# Interface replacements in a minibinder against an aminotransferase-fold enzyme

The target is an aminotransferase class I/II-fold pyridoxal phosphate-dependent enzyme from Pseudomonadota, or possibly one domain of it: MIATRTTLSQQLTALGFEVLPSAANFIFVRHPAHDAASLAAELRAHSIIVRHFRQPRIEQYLRISIGSDAECAALVQVLTERVGA

The starting design is a 69-residue minibinder: GIPHDADRQMVFFQLVVKENPGISIKDAARELLKRLIEVEGASESLPLSDVEKVVRALEKATGRKKLRN

Predicted starting complex, target first:
């Protein structure tokens, strides 16, 4: 879990995400150039569920649960294609 | 009372600390409570010490260094 969390955070940071510090089995992220609701919808289209907040000031953050390495890799692949294009 | 959504508490706490480097525990508790009242409709005159306890728990959950007194 700790190594997976660190790897996921590093990969998302490389894609331009801001990743908030975590000591838990989840992380909070946002991307300054991509709308969180749109990212959540794209992930959902690939059967990957994240939490999107609806409150002011935090509405661009997503909560990503840290699963297996394979689940994390699949999430990163979807986001790479969406934000890297 | 203090709203029960831990995820929102944690995100708001992290933004308070990020936006206010060096903030004290008391000031962070005031800012967190302000945000939770605004978005959760939490009423009121909670003792600041209760909100400080929530902040201490959030420090642990996020792995952040304890805020100064």
């Amino acid at each position: 879990m700790i190594a997976t969390r660190t790897t996921l955070s590093q990969q998302l940071t490389a894609l331009g995400f801001e990743v908030l510090p975590s000591a838990a089995n989840f992380i909070f992220v946002r991307h300054p150039a991509h709308d969180a609701a749109s990212l959540a919808a794209e992930l959902r289209a690939h059967s990957i569920i994240v939490r999107h907040f609806r409150q002011p000031r935090i509405e661009q953050y997503l909560r990503i649960s840290i699963g297996s390495d394979a689940e994390c890799a699949a999430l990163v692949q979807v986001l790479t294609e969406r934000v890297g294009a | 009372g203090i709203p029960h959504d831990a995820d929102r508490q944690m995100v708001f706490f992290q933004l308070v600390v990020k936006e206010n480097p060096g903030i004290s525990i008391k000031d962070a508790a005031r800012e967190l409570l302000k945000r939770l009242i605004e978005v959760e409709g939490a009423s009121e005159s909670l003792p600041l010490s209760d909100v400080e306890k929530v902040v201490r728990a959030l420090e642990k959950a996020t792995g952040r260094k304890k805020l100064r007194n």

The target site centres on strand residues Phe26 and Phe28, with hydrophobic Leu20, Phe53, Ile58 and Tyr61 contributed by loops. Its charged residues include Glu18, Arg51, Arg57 and Arg63. The binder's first helix makes most of the contacts, while its third helix and the following loop meet the target loop from Pro21 to Ala23.

Nothing here is measured: structures and outcomes alike come from a computational model of each interface. Every round replaces binder residues in the best design so far and is judged against that design.

## Round 1

Arg8Trp in helix 1 and Thr62Gln in helix 3 together are predicted to weaken binding greatly. Arg8 lies against target Phe53, Gln55 and Ile58, close to the like-charged Arg51, while Thr62 only grazes the target's Pro21 loop. The variant cannot be placed reliably, so its contacts offer no explanation and neither replacement can be singled out.

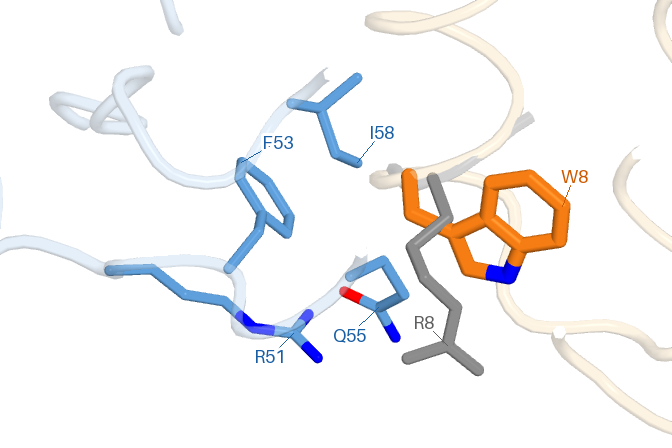
Arg8Trp near target Arg51, Phe53, Gln55 and Ile58, with the old side chain gray, the new one orange and target residues blue. Each close-up shows one of several predicted models, with close polar atoms joined by dashes; a bond that most other predictions lack is treated as absent in the text.

## Round 2

With Phe12Trp in helix 1 and Thr62Tyr, predicted affinity falls sharply. Phe12 originally rests against target Arg57 and Ile58, but the new complex is too uncertain to read. Both replacements add bulk, so crowding at either position is a possibility.

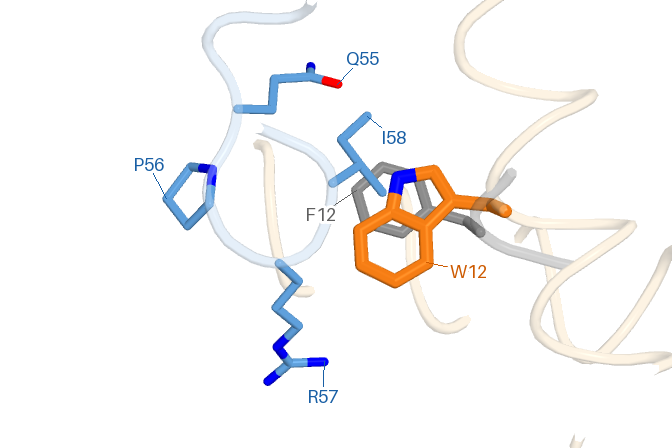
Phe12Trp beside target Gln55, Pro56, Arg57 and Ile58.

## Round 3

Val11Pro, in helix 1, is predicted to be strongly deleterious. Valine nestles among target Phe28, Phe53, Ile58 and Tyr61, whereas the proline variant has no dependable binding mode. Proline lacks the backbone hydrogen needed for helical hydrogen bonding and probably distorts the helix where it meets this hydrophobic patch.

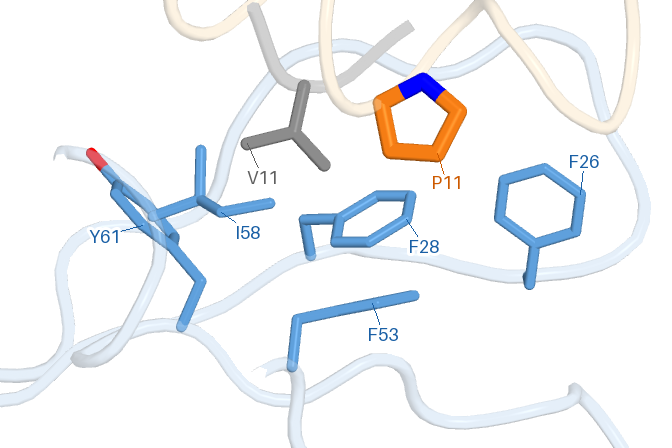
Val11Pro among target Phe26, Phe28, Phe53, Ile58 and Tyr61.

## Round 4

Phe12Val is paired with Ala61Tyr in helix 3, and predicted binding is greatly reduced. The first removes the ring beside target Arg57 and Ile58. The second enlarges a residue whose backbone hydrogen-bonds to that of target Ala23, where room may be scarce. Without a trustworthy complex, either could be responsible.

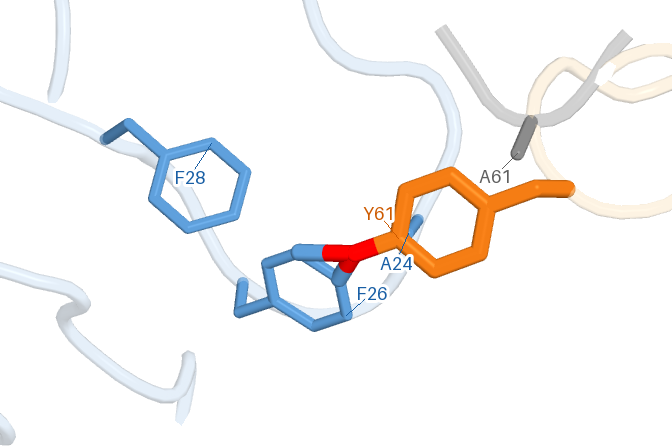
Ala61Tyr with target Ala24, Phe26 and Phe28.

## Round 5

Arg8Ile and Leu15Ser, both in helix 1, are predicted to diminish binding severely. The variant's position on the target is unresolved. Small, polar serine may fail to cover target Tyr61 as leucine does, and branched isoleucine may fit poorly beside target Phe53, but the two effects cannot be separated.

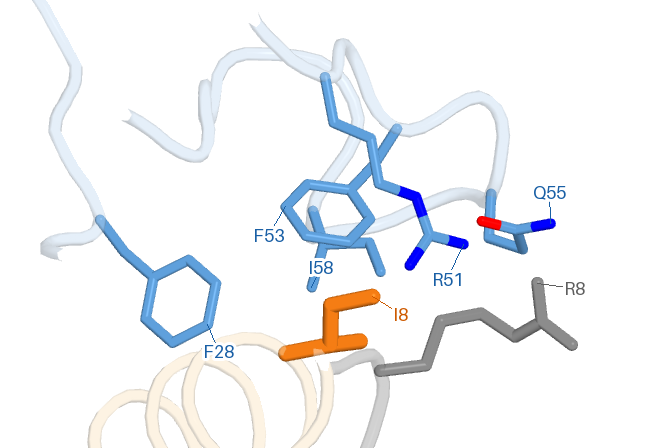
Arg8Ile, laid onto the earlier design's pose, near target Arg51, Phe53, Gln55 and Ile58.

## Round 6

Lys18Arg, in helix 1, is predicted to be roughly neutral. Arginine keeps the salt bridge to target Glu18 and adds a hydrogen bond to target Tyr61, while binder Arg64 loses contact with target Pro21. The gain and loss may offset each other, and either positive side chain seems to suit the glutamate. The starting design remains the best design so far.

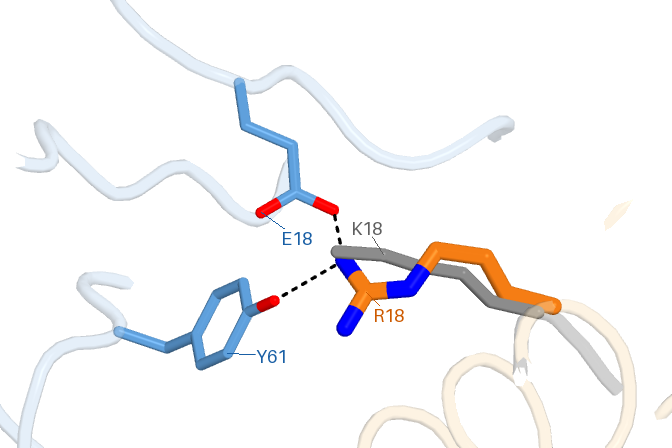
Lys18Arg beside target Glu18 and Tyr61.

## Round 7

Gln14Asn, in helix 1, is predicted to strengthen binding. Like glutamine, asparagine touches target Leu20 and hydrogen-bonds to the backbone of target Pro21, so the contacts do not explain the gain. The shorter amide may give up less freedom in making the same bond. Asn14 is carried forward.

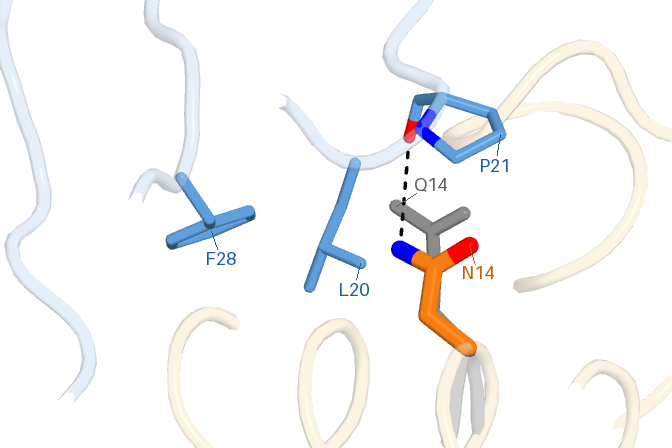
Gln14Asn near target Leu20, Pro21 and Phe28.

## Round 8

With Phe12Tyr and Lys18Gln together, predicted affinity rises. Tyrosine preserves the ring's contact with target Ile58 and adds a hydrogen bond to the backbone of target Pro56. Gln18 trades the salt bridge with target Glu18 for a hydrogen bond. The new backbone bond is a plausible source of the gain, though neither replacement is tested alone. Both are kept.

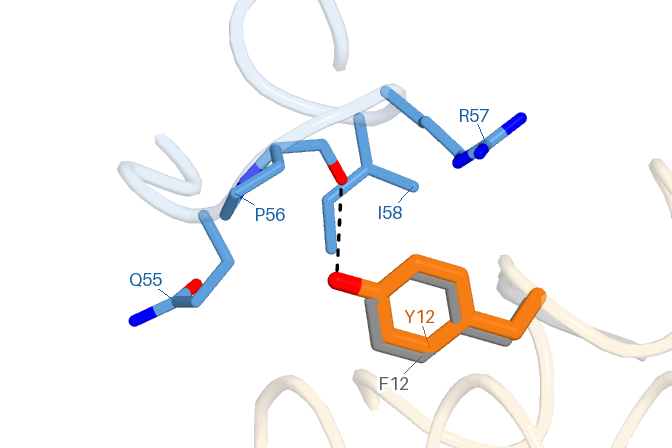
Phe12Tyr alongside target Gln55, Pro56, Arg57 and Ile58.

## Round 9

Arg8Tyr on its own is predicted to weaken binding greatly. It removes a positive charge near target Arg51, yet no credible bound arrangement emerges. Flexible arginine may adapt to target Phe53, Gln55 and Ile58 in a way that a rigid ring cannot, a reading consistent with the tryptophan and isoleucine variants.

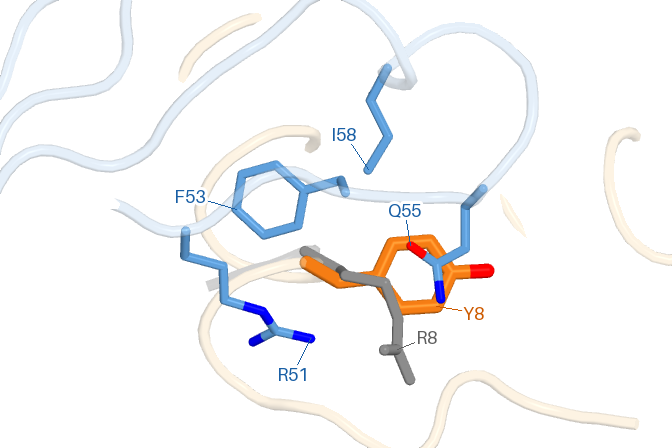
Arg8Tyr with target Arg51, Phe53, Gln55 and Ile58.

## Round 10

Arg8Ala combined with Gln18Lys is predicted to be beneficial. Alanine touches only target Phe53 and leaves no like charge beside target Arg51. Lys18 restores the salt bridge to target Glu18, and binder Asp5 gains a hydrogen bond to target Gln55. Relieving repulsion without adding bulk probably helps, although the salt bridge may share the credit. Both replacements enter the best design so far.

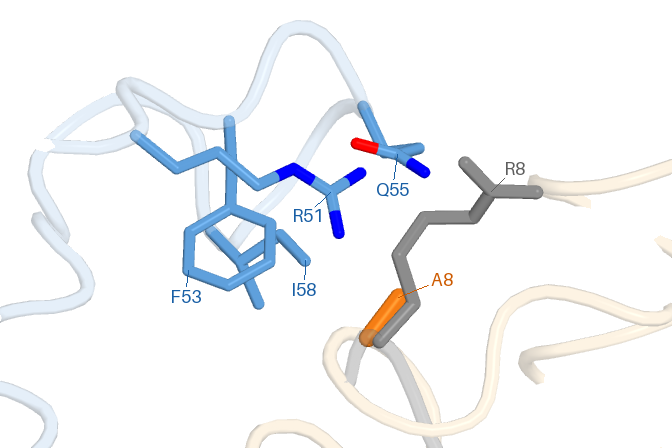
Arg8Ala near target Arg51, Phe53, Gln55 and Ile58.

## Round 11

Asp5Ser, in the loop before helix 1, comes with Leu15Met, and predicted affinity falls steeply. Serine keeps neither the salt bridge to target Arg51 nor the hydrogen bond to target Gln55. Methionine gives up leucine's contact with target Tyr61 and merely brushes target Arg57 and Ile58.

Elsewhere, binder Val11 reaches target Leu20, while binder Asp7 loses its close packing with target Arg63. The lost charge pair, the lost hydrophobic contact or both could account for the drop.

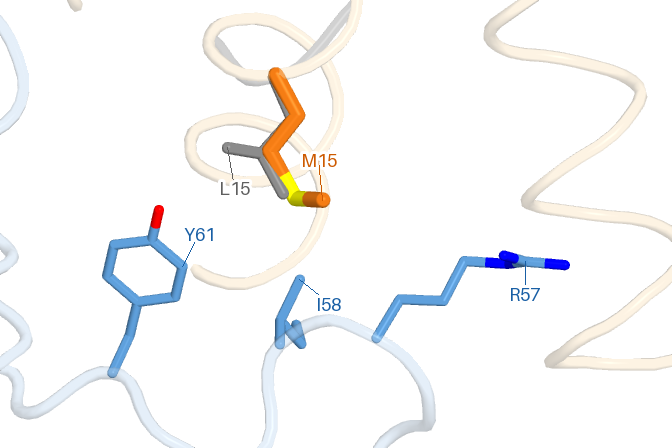
Leu15Met near target Arg57, Ile58 and Tyr61.

## Round 12

Met10Asn and Val16Phe, both in helix 1, are together predicted to be strongly deleterious. Met10 lies across target Phe26 and Phe28, whereas Val16 has no consistent target partner. The variant's placement is too doubtful to show which replacement matters.

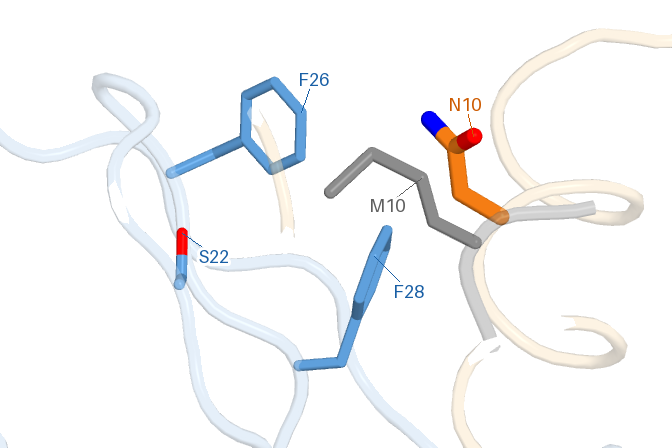
Met10Asn in the paired variant, with target Ser22, Phe26 and Phe28.

## Round 13

With Met10Asn alone, predicted binding is essentially unchanged. Asparagine still meets target Phe28 but leaves Phe26, and binder Asn14 loses its hydrogen bond to target Pro21. These losses appear tolerable, which points to Val16Phe, alone or in combination, as the problem in round 12. A large ring there may disturb the binder's own packing. Met10 stays.

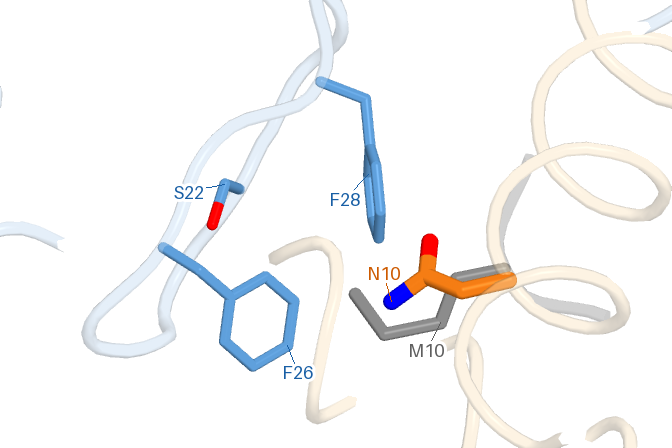
Met10Asn alone, with target Ser22, Phe26 and Phe28.

## Round 14

Val39Asn, in helix 2, is predicted to diminish binding greatly. In the best design so far, valine leans on target Pro56, but the asparagine variant has no well-defined place on the target. A polar amide may be a poor partner for the proline ring, or it may unsettle the binder's helix.

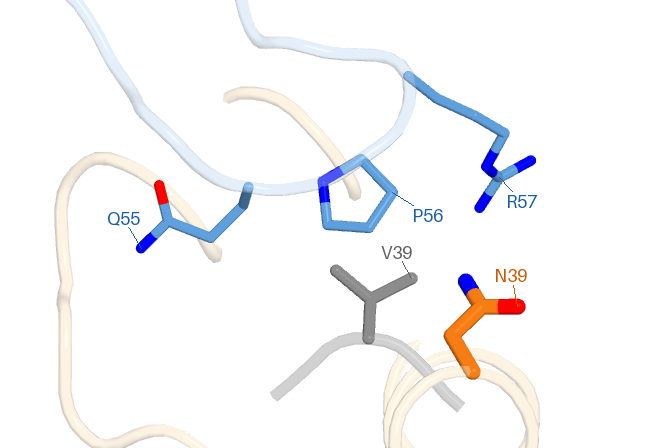
Val39Asn beside target Gln55, Pro56 and Arg57.

## Round 15

Asp5Glu and, in helix 1, Asp7Glu are together predicted to weaken binding. Both longer acids keep their salt bridges to target Arg51, and Glu7 retains the one to target Arg63 while also reaching target Phe26. Binder Arg35 gains a hydrogen bond to target Gln55, but binder Tyr12 loses its hold on target Pro56 and Ile58. The extra length may shift helix 1, costing more than the new contacts return.

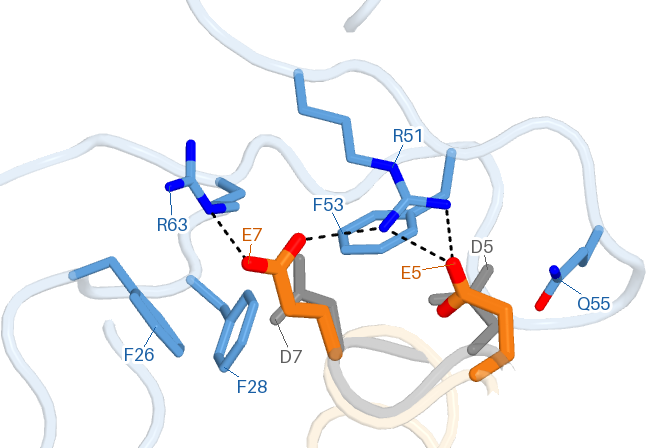
Asp5Glu and Asp7Glu with target Phe26, Phe28, Arg51, Phe53, Gln55 and Arg63.

## Round 16

Val11Pro is now made in the updated design, and predicted binding is greatly reduced. Valine's fit among target Phe28, Phe53, Ile58 and Tyr61 again gives way to an unreliable complex. The gains elsewhere apparently cannot make up for proline in this helix.

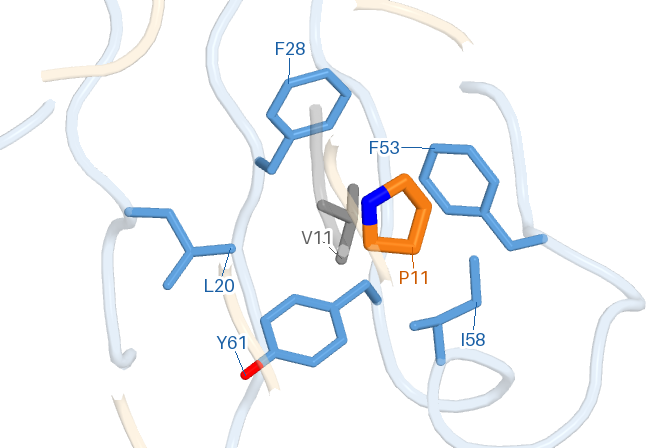
Val11Pro, laid onto the earlier design's pose, among target Leu20, Phe28, Phe53, Ile58 and Tyr61.

## Round 17

Glu38Asn, in helix 2, is predicted to be highly deleterious. Glutamate makes only glancing contact with target Arg57, and the variant cannot be positioned with certainty, so contacts do not explain a loss this large. Longer-range attraction to the arginine or helix stability may be involved.

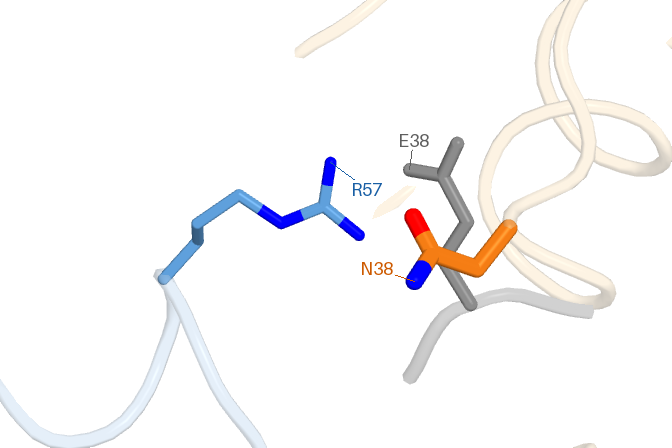
Glu38Asn near target Arg57.

## The final design and what the target favors

The best design overall is the one from round 10: GIPHDADAQMVYFNLVVKENPGISIKDAARELLKRLIEVEGASESLPLSDVEKVVRALEKATGRKKLRN

It carries Arg8Ala, Phe12Tyr and Gln14Asn, with position 18 back at lysine. Its interface is modelled with confidence, and its predicted binding is greatly improved over the start.

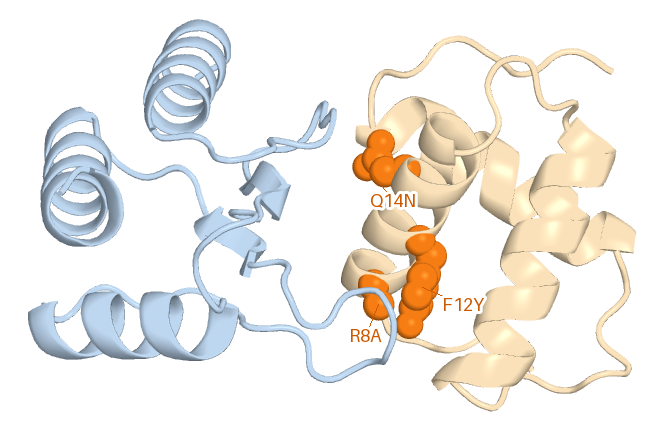
The final complex, with the target pale blue, the binder pale orange and side chains that differ from the start as orange spheres.

The predictions favor an unbroken first helix that presents hydrophobic side chains to the target's aromatic patch, with binder Val11 at the centre and Leu15 against target Tyr61. Binder Met10 covers target Phe26 and Phe28, though asparagine is tolerated there. Beyond this helix, nonpolar binder Val39 meets target Pro56, and binder Ala61 and Thr62 pair backbone to backbone with target Ala23 and Ser22, respectively.

Around the patch, they favor complementary charges: short acids at binder positions 5 and 7 for target Arg51 and Arg63, a small uncharged residue at 8, lysine or arginine at 18 for target Glu18, and glutamate kept at 38. Glutamine at 18 also appears workable. Tyrosine at binder position 12 and asparagine at 14 supply hydrogen bonds to the target backbone.

The predictions argue against proline at binder position 11, a bulky ring at 8, asparagine at 38 or 39, and lengthening both acids together. Phenylalanine at 16, serine at 5 or 15, and larger residues at 61 or 62 are also suspect, although that evidence comes only from paired replacements.